Student: A tryptophan lies among the leucines of this site on a hydrogenase maturation protease from Synergistales, with glutamates nearby.

The target sequence is: MKVLVLGYGNPYRGDDGLGPLLAERVAQWLASLGEAAELWVGQQLLPELAEELVNHDVAIFCDASAVPLEDGFLLEELDISSDPEGLTLHSVSPQWLLGLAQSLAGRMPKACLLSVEGESFDFREGLTPRCEERAKAALQRFQIWWKNGNDSAVMI

The starting minibinder is: NILRRIFAYVLRFGVRVIQRGEYEGAQDEFEEYLKERFDEENKIFKKVLKKIKELKKEYSGDFEKQIEELLKVLKELIKEEEQ

Co-folded model of the target and the binder:
Amino acid sequence: MKVLVLGYGNPYRGDDGLGPLLAERVAQWLASLGEAAELWVGQQLLPELAEELVNHDVAIFCDASAVPLEDGFLLEELDISSDPEGLTLHSVSPQWLLGLAQSLAGRMPKACLLSVEGESFDFREGLTPRCEERAKAALQRFQIWWKNGNDSAVMI
Amino acid sequence: NILRRIFAYVLRFGVRVIQRGEYEGAQDEFEEYLKERFDEENKIFKKVLKKIKELKKEYSGDFEKQIEELLKVLKELIKEEEQ
């Protein structure tokens, strides 16, 4: 099983650095289980990543949310709609990449998005202490999802 | 579905140009990029090439606008085909 972990965000914009940080922690935890995952980190998602997506079985996207989240984080399984209205020139999202992968190669990985609510996106380095706590909680939620829910081959 | 593949390649090329700011020569490179991936004699691709030429003339010097309008046309064609 080939796993790709993708973290994106601008570490010079405060809590926007949550994406790359969380992706590194997810990849480290998977390695502790003996799961060798590929790690991609960048400021923003790139259209070329669609080709990487088609070559993996599972993709885990990690980012920061500027919008409030009820628990300070959210894990959502990504399901692609066939709606082309979601594909634009101005932003590349996980759904955008999955749609592009499907259109290019007729297949895509099972995917989730792990988001952590940021407090400050000002031009500065570093996370707020509250967002560190949220990131820990988000990682715990991912660990549950991985152990219980990522094996869709056994779902009824 | 050739329309979805054309859409995907157009989008990939357009986003790449915008993200990297590589507008010089993009209009000429774009048409050749697509011709390397699709048969010029295919009926659907011929219509797309005709539209590209129309947009190039209509929005001369504004490659981003040319791509935006092309994507709108492709989205509508995809919707019509898949109904």
């Amino acid at each position: 099983m080939k796993v790709l972990v993708l973290g994106y965000g601008n570490p010079y914009r405060g809590d926007d650095g949550l994406g790359p940080l969380l992706a590194e922690r997810v990849a480290q935890w998977l390695a502790s289980l003996g799961e060798a995952a590929e790690l991609w980190v960048g400021q923003q998602l790139l259209p070329e990543l669609a080709e990487e997506l088609v070559n993996h079985d599972v993709a885990i996207f990690c980012d920061a949310s500027a919008v409030p989240l009820e628990d300070g984080f959210l894990l959502e399984e990504l399901d692609i709609s066939s709606d082309p209205e979601g594909l634009t020139l101005h932003s590349v999202s996980p759904q955008w990449l999955l749609g592009l992968a499907q259109s290019l190669a007729g297949r895509m990985p099972k995917a989730c998005l792990l988001s952590v609510e940021g407090e400050s996106f000002d031009f500065r380095e570093g996370l707020t202490p509250r967002c560190e706590e949220r990131a820990k909680a988000a990682l715990q939620r991912f660990q549950i999802w991985w152990k219980n829910g990522n094996d869709s081959a056994v779902m009824i | 579905n050739i329309l979805r593949r054309i859409f995907a390649y157009v989008l990939r090329f357009g986003v790449r140009v915008i993200q990297r700011g590589e507008y010089e020569g993009a209009q000429d490179e774009f048409e050749e990029y697509l011709k390397e991936r699709f048969d010029e004699e295919n009926k659907i691709f011929k219509k797309v090439l005709k539209k590209i030429k129309e947009l190039k003339k209509e929005y001369s010097g504004d490659f981003e606008k040319q791509i935006e309008e092309l994507l709108k046309v492709l989205k509508e064609l995809i919707k019509e085909e898949e109904q």

How do they meet?

Tutor: Every structure and binding outcome here is computed, and none is measured. The binder's helix 1 lies across target Pro47, Leu87, Leu89, Trp96 and Leu104, forming salt bridges to Glu48 and Glu51. Helix 4 meets the target's stretch from Pro84 to Leu89. Each step mutates the binder and is compared with the parent sequence, the best design so far.

Student: What happens with Leu11 to Glu, Arg16 to Gln and Lys75 to Gly?

Tutor: The modelled interaction gets weaker, and no reliable pose emerges. In helix 1, Leu11 packs against target Leu87, Leu89 and Trp96, while Arg16 only grazes Pro47 and Glu48. Lys75, in helix 4, rests on target Pro84 and Glu85. Burying a charge or putting flexible glycine in a helix could each be costly, but the effects cannot be separated.

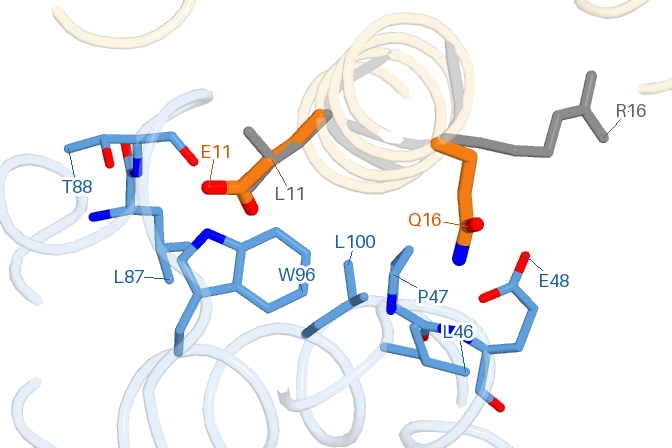
Leu11 to Glu and Arg16 to Gln on the parent's pose near target Pro47, Leu87 and Trp96, with old side chains gray, new ones orange and target residues blue. Dashes in these pictures mark polar contacts in a single prediction; only those that persist from model to model count as bonds in the text.

Student: And Lys75 to Met alone?

Tutor: Predicted binding weakens, with an uncertain pose. Besides its packing, Lys75 hydrogen-bonds to the backbone of target Leu87. Methionine cannot donate that bond, which may matter in this parent sequence.

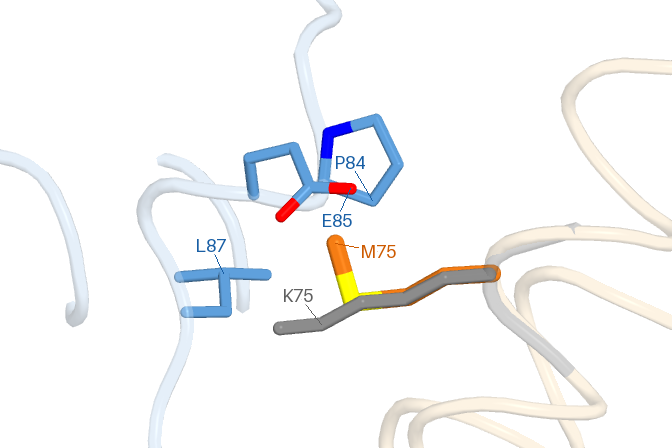
Lys75 to Met on the parent's pose, beside target Pro84, Glu85 and Leu87.

Student: What about Phe7 to Trp, Arg16 to Met and Lys75 to Met together?

Tutor: The modelled interaction gets stronger, and this becomes the parent sequence. Phe7 in helix 1 packs on target Leu87, and the larger tryptophan also reaches Pro84 and Ser103. Met16 still just brushes the target, and Met75 keeps contact with target Glu85 without the hydrogen bond. The broader ring plausibly compensates, but no step isolates it.

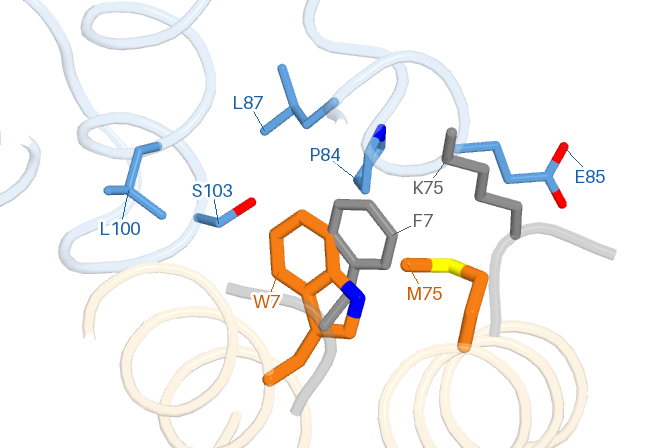
Phe7 to Trp and Lys75 to Met, with target Pro84, Glu85, Leu87 and Ser103.

Student: How does Ala8 to Asp fare?

Tutor: The modelled interaction gets much weaker. Ala8 in helix 1 sits against target Ser103 and Leu104, and the variant has no dependable pose. Aspartate probably brings bulk and charge to a spot suited to a methyl group.

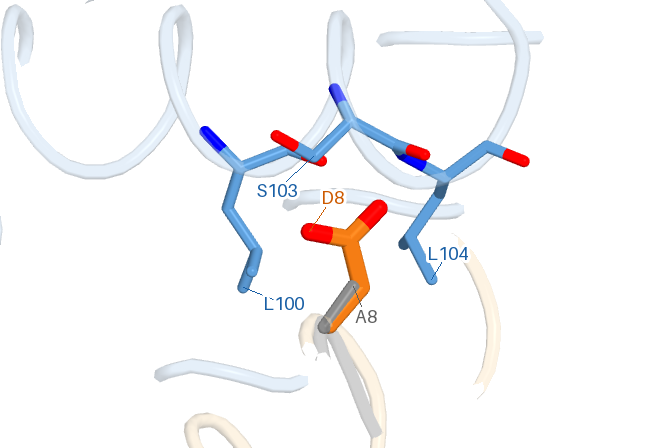
Ala8 to Asp on the parent's pose, facing target Leu100, Ser103 and Leu104.

Student: Take Met16 to Leu, Ile18 to Val and Leu71 to Val.

Tutor: Predicted binding falls sharply, and the pose is unresolved. Met16 is peripheral, but Ile18 in helix 1 and Leu71 in helix 4 both pack on target Leu89. Shortening both may loosen their hold on it, though no single mutation can be blamed.

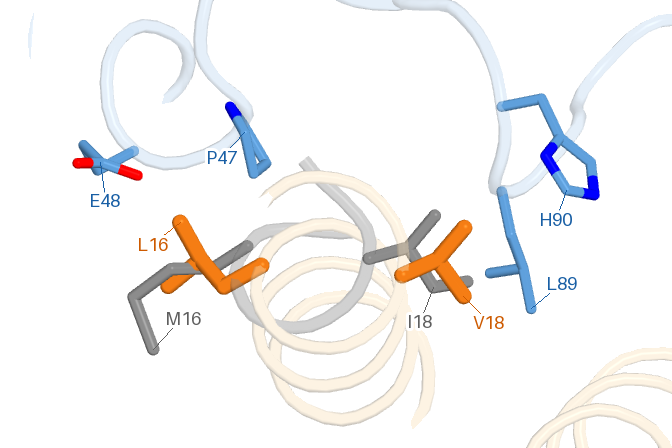
Ile18 to Val and Met16 to Leu, with target Pro47, Glu48, Leu89 and His90.

Student: What of Arg5 to Ile, Ala8 to Gln and Tyr9 to Lys?

Tutor: A much weaker modelled interaction results, with no trustworthy pose. In this part of helix 1, Arg5 skims target Ser103 and Leu104, Ala8 packs on them, and Tyr9 touches Leu104 and hydrogen-bonds to Glu51. Crowding at position 8 or losing the tyrosine ring could contribute.

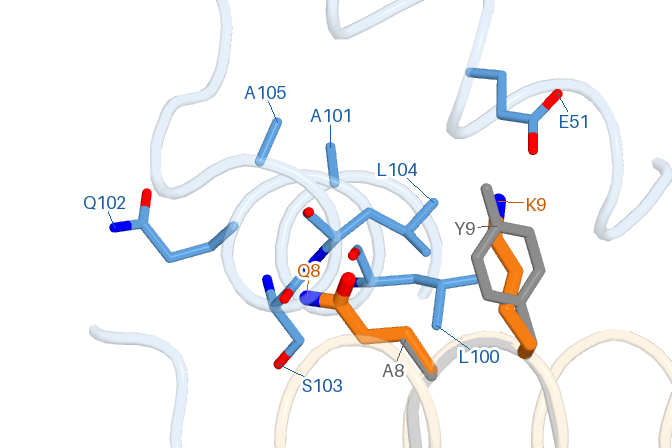
Ala8 to Gln and Tyr9 to Lys on the parent's pose, near target Glu51, Ser103 and Leu104.

Student: And Ala8 to Arg by itself?

Tutor: The modelled interaction is far weaker, again without a settled pose. Both charges now fare badly against target Ser103 and Leu104, as does the variant containing glutamine. All these side chains are larger and more polar than alanine, which suggests a tight, nonpolar fit.

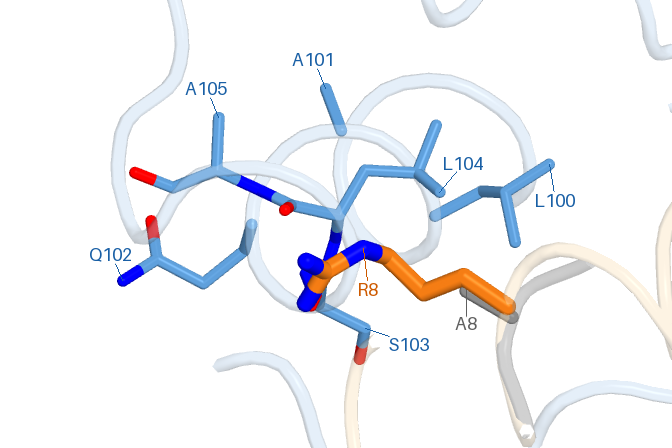
Ala8 to Arg on the parent's pose, beside target Leu100, Ser103 and Leu104.

Student: What does Leu11 to Met do?

Tutor: Predicted binding is about the same, so leucine stays. Methionine keeps the packing on target Leu87, Leu89 and Trp96 and adds Leu100, while binder Glu68 loses touch with Leu89. This patch seems to accept either hydrophobic shape.

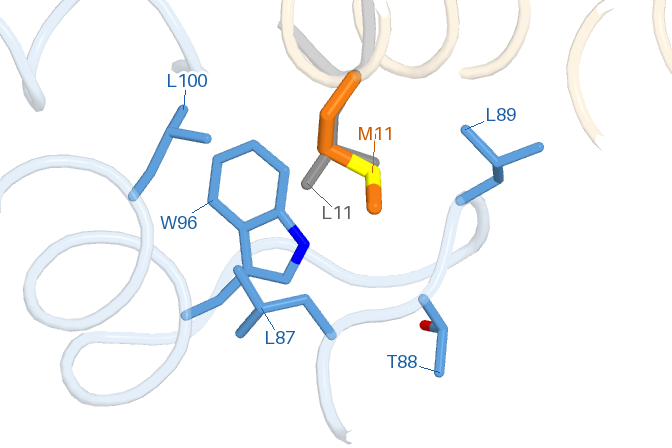
Leu11 to Met, among target Leu87, Leu89, Trp96 and Leu100.

Student: How about Arg4 to Trp?

Tutor: The modelled interaction weakens greatly, and the binder cannot be placed with confidence. Arg4, early in helix 1, makes only glancing contact with target Pro84 and Ser103, so its contacts do not explain so large a loss.

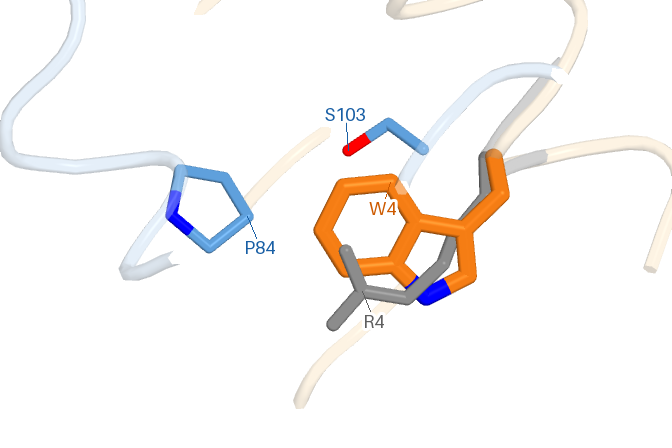
Arg4 to Trp on the parent's pose, near target Pro84 and Ser103.

Student: Consider Arg4 to Tyr, Ile67 to Ala and Leu71 to Phe.

Tutor: Predicted binding is much weaker, with no firm pose. Ile67 and Leu71 in helix 4 both pack on target Leu89, so shrinking one and enlarging the other may spoil that fit. The ring at position 4 is another candidate.

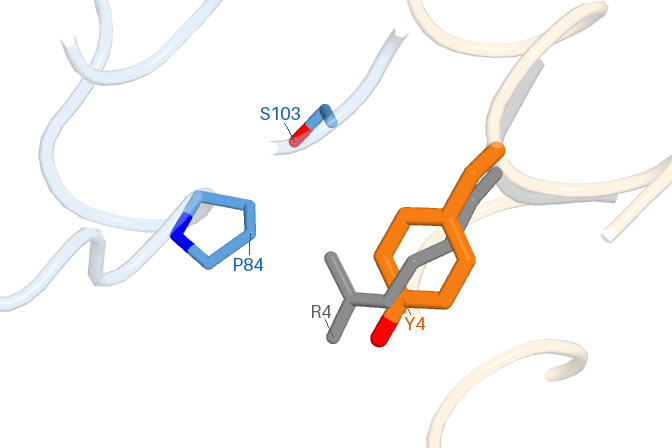
Arg4 to Tyr on the parent's pose, by target Pro84 and Ser103.

Student: And Arg4 to Phe, Trp7 to Tyr and Glu68 to Arg?

Tutor: The modelled interaction suffers a large loss, and the pose is unclear. The mutations replace both the tryptophan covering target Pro84, Leu87 and Ser103 and the helix 4 glutamate touching Leu89. Every variant with an aromatic residue at position 4 fares badly, although only tryptophan appears there alone.

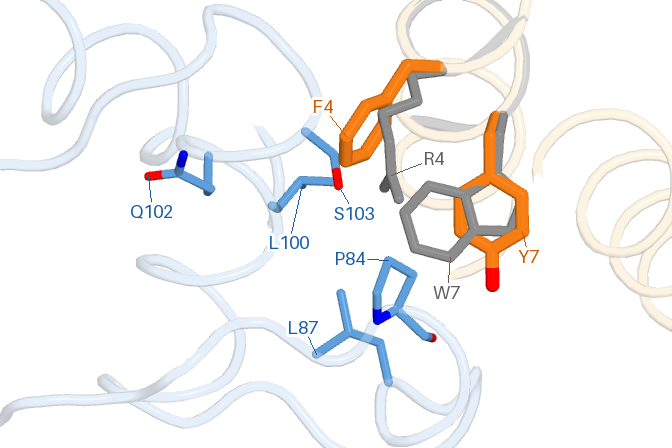
Trp7 to Tyr and Arg4 to Phe on the parent's pose, with target Pro84, Leu87 and Ser103.

Student: What happens with Arg5 to Lys?

Tutor: The modelled interaction holds level, and arginine stays. Both long, positive side chains merely brush target Ser103 and Leu104, so the exchange alters little.

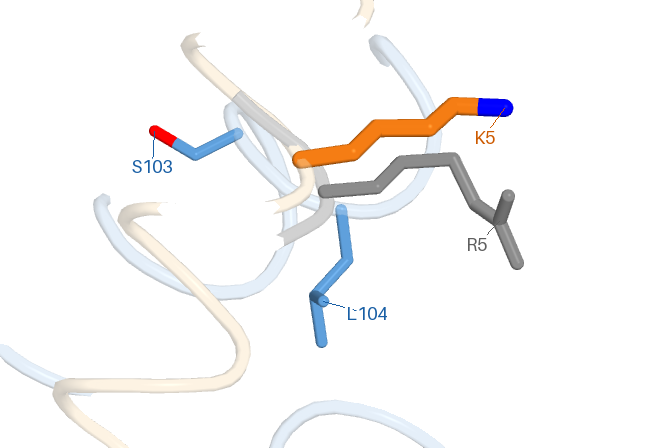
Arg5 to Lys, next to target Ser103 and Leu104.

Student: What about Glu64 to Thr?

Tutor: Binding is predicted to get weaker. Glu64 in helix 4 hydrogen-bonds to target His90, whereas threonine makes no lasting contact with the target. It is probably too short to reach the histidine.

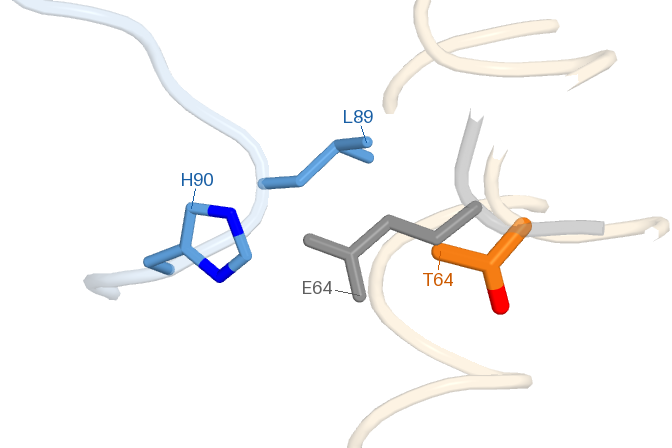
Glu64 to Thr, near target Leu89 and His90.

Student: And Arg12 to Ile?

Tutor: The modelled interaction gets much stronger, giving a new parent sequence. Arg12 in helix 1 packs on target Pro47 and Glu48 and forms a salt bridge with Glu51. Isoleucine gives up the bridge, keeps the packing and adds Leu100. Binder Arg5, Trp7 and Tyr9 gain packing on target Leu104, Leu100 and Glu51 respectively, while Ala8 leaves Ser103. Arginine's broad head may hinder a close fit at Leu100.

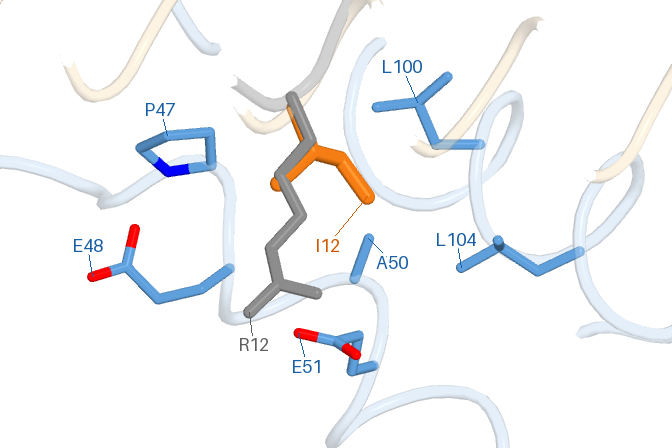
Arg12 to Ile, with target Pro47, Glu48, Glu51 and Leu100.

Student: How does Arg5 to His fare?

Tutor: It weakens the modelled interaction. Arg5 now packs on target Leu104, and histidine keeps that contact while adding a hydrogen bond to the same residue's backbone. The contacts do not account for the loss.

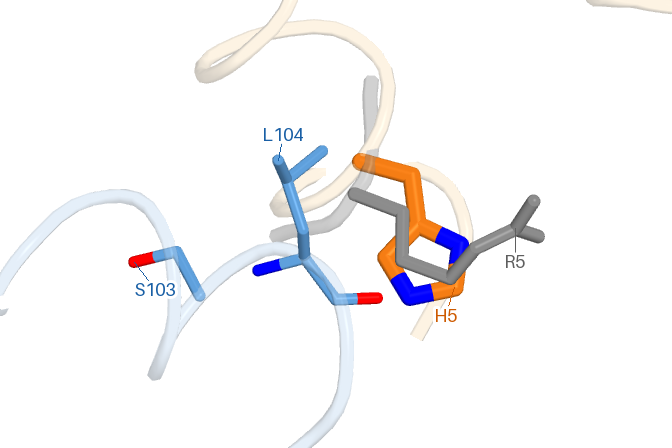
Arg5 to His, beside target Ser103 and Leu104.

Student: What does Ile18 to Met do?

Tutor: Predicted binding scarcely changes, so isoleucine remains. Either side chain packs on target Leu89, presumably offering a similar nonpolar surface.

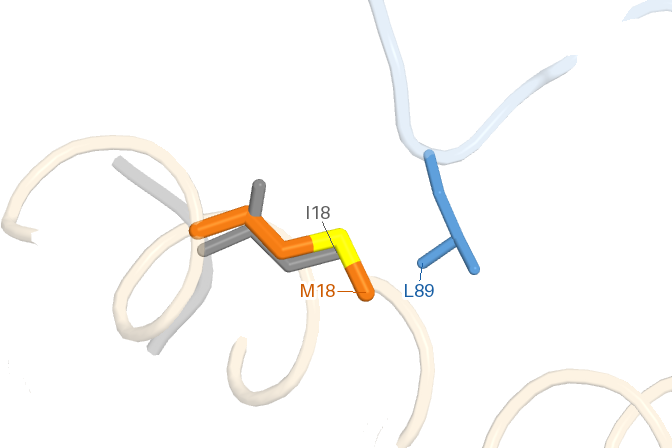
Ile18 to Met, against target Leu89.

Student: And Ile12 to Lys?

Tutor: The modelled interaction is roughly unchanged, and Ile12 stays. Lysine packs on target Pro47, Glu48 and Leu100 and restores the Glu51 salt bridge, while the neighboring contact changes that came with isoleucine reverse. So positive charge alone is unlikely to be arginine's drawback. What isoleucine and lysine share is packing on Leu100, which may be what counts.

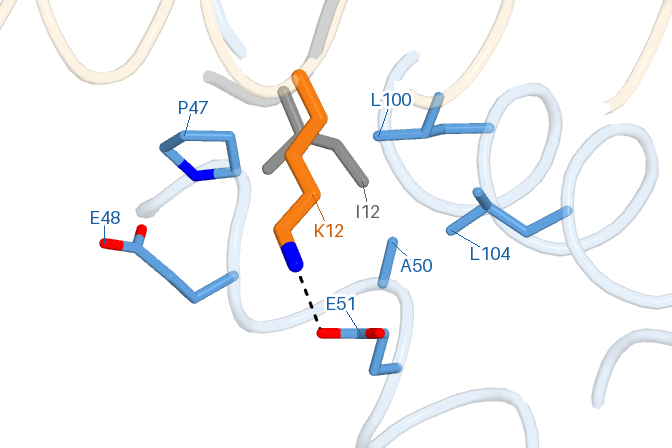
Ile12 to Lys, with target Pro47, Glu48, Glu51 and Leu100.

Student: What about Val15 to Ala?

Tutor: The modelled interaction gets stronger, and the mutation joins the parent sequence. Val15 in helix 1 touches target Pro47, Leu89 and Trp96, and alanine keeps Pro47 and Trp96. Binder Ile18 gains target His90 and Gln19 gains Gln44, while Ile12 lets go of Glu48. The smaller side chain may let this end of the helix settle closer.

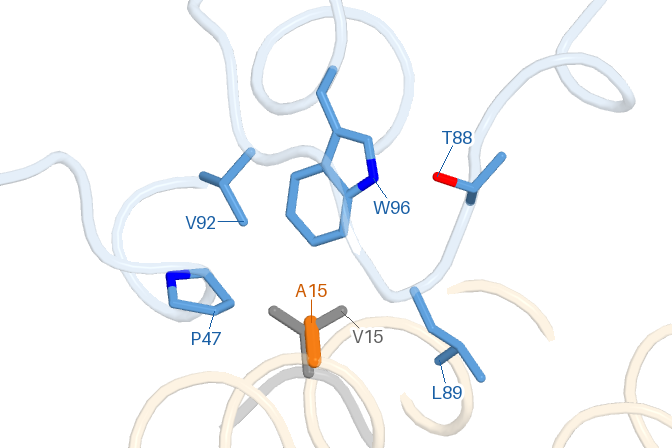
Val15 to Ala, among target Pro47, Leu89 and Trp96.

Student: And Ser60 to Pro?

Tutor: Predicted binding stays about level, so serine is kept. Position 60 lies in a binder loop, and neither residue makes sustained contact with the target.

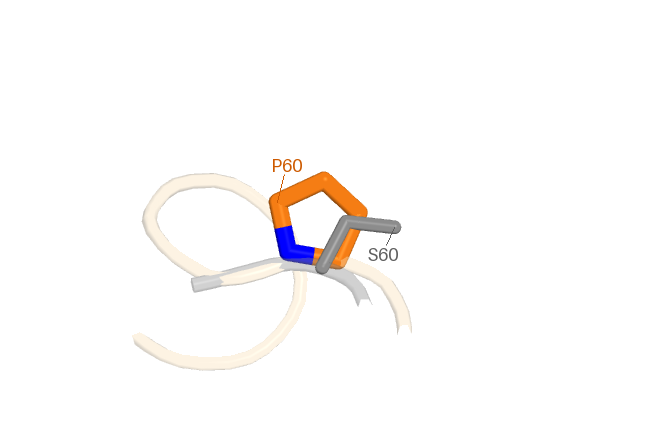
Ser60 to Pro, with no target residue close enough to be drawn.

Student: Which design is best overall?

Tutor: The one carrying Phe7 to Trp, Arg12 to Ile, Val15 to Ala, Arg16 to Met and Lys75 to Met. Its modelled interaction is much stronger than the starting design's, and its interface is confidently predicted.

Its sequence is: NILRRIWAYVLIFGAMVIQRGEYEGAQDEFEEYLKERFDEENKIFKKVLKKIKELKKEYSGDFEKQIEELLKVLMELIKEEEQ

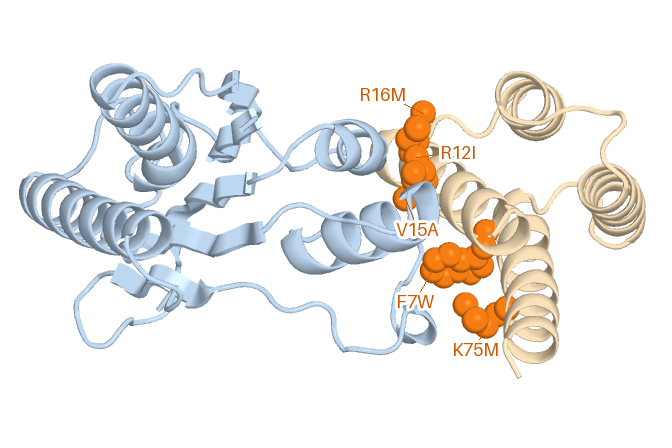
The final complex, with the target pale blue, the binder pale orange and side chains that differ from the start as orange spheres.

Student: So what does this target want from a binder?

Tutor: The predictions favor a close-fitting, largely nonpolar face on helix 1. Trp7 spreads over target Pro84, Leu87, Leu100 and Ser103, though its benefit is seen only in combination. Position 11 takes leucine or methionine against target Trp96 and the surrounding leucines, and position 12 takes isoleucine or lysine reaching Leu100. Alanine is favored at position 8, facing target Leu104, and at 15, facing Pro47 and Trp96. Isoleucine or methionine at 18 joins Ile67 and Leu71 around target Leu89.

Among the polar contacts, the predictions support keeping Glu64 for target His90. Binder Gln19 also bonds to the backbone of target Leu45, and Arg20 and Lys79 pair with Glu48 and Glu85, but no step tests these. The predictions disfavor larger polar residues at 8, aromatic rings at 4, histidine at 5, arginine at 12 and, less certainly, charge at 11 or reshaping the side chains around target Leu89 together.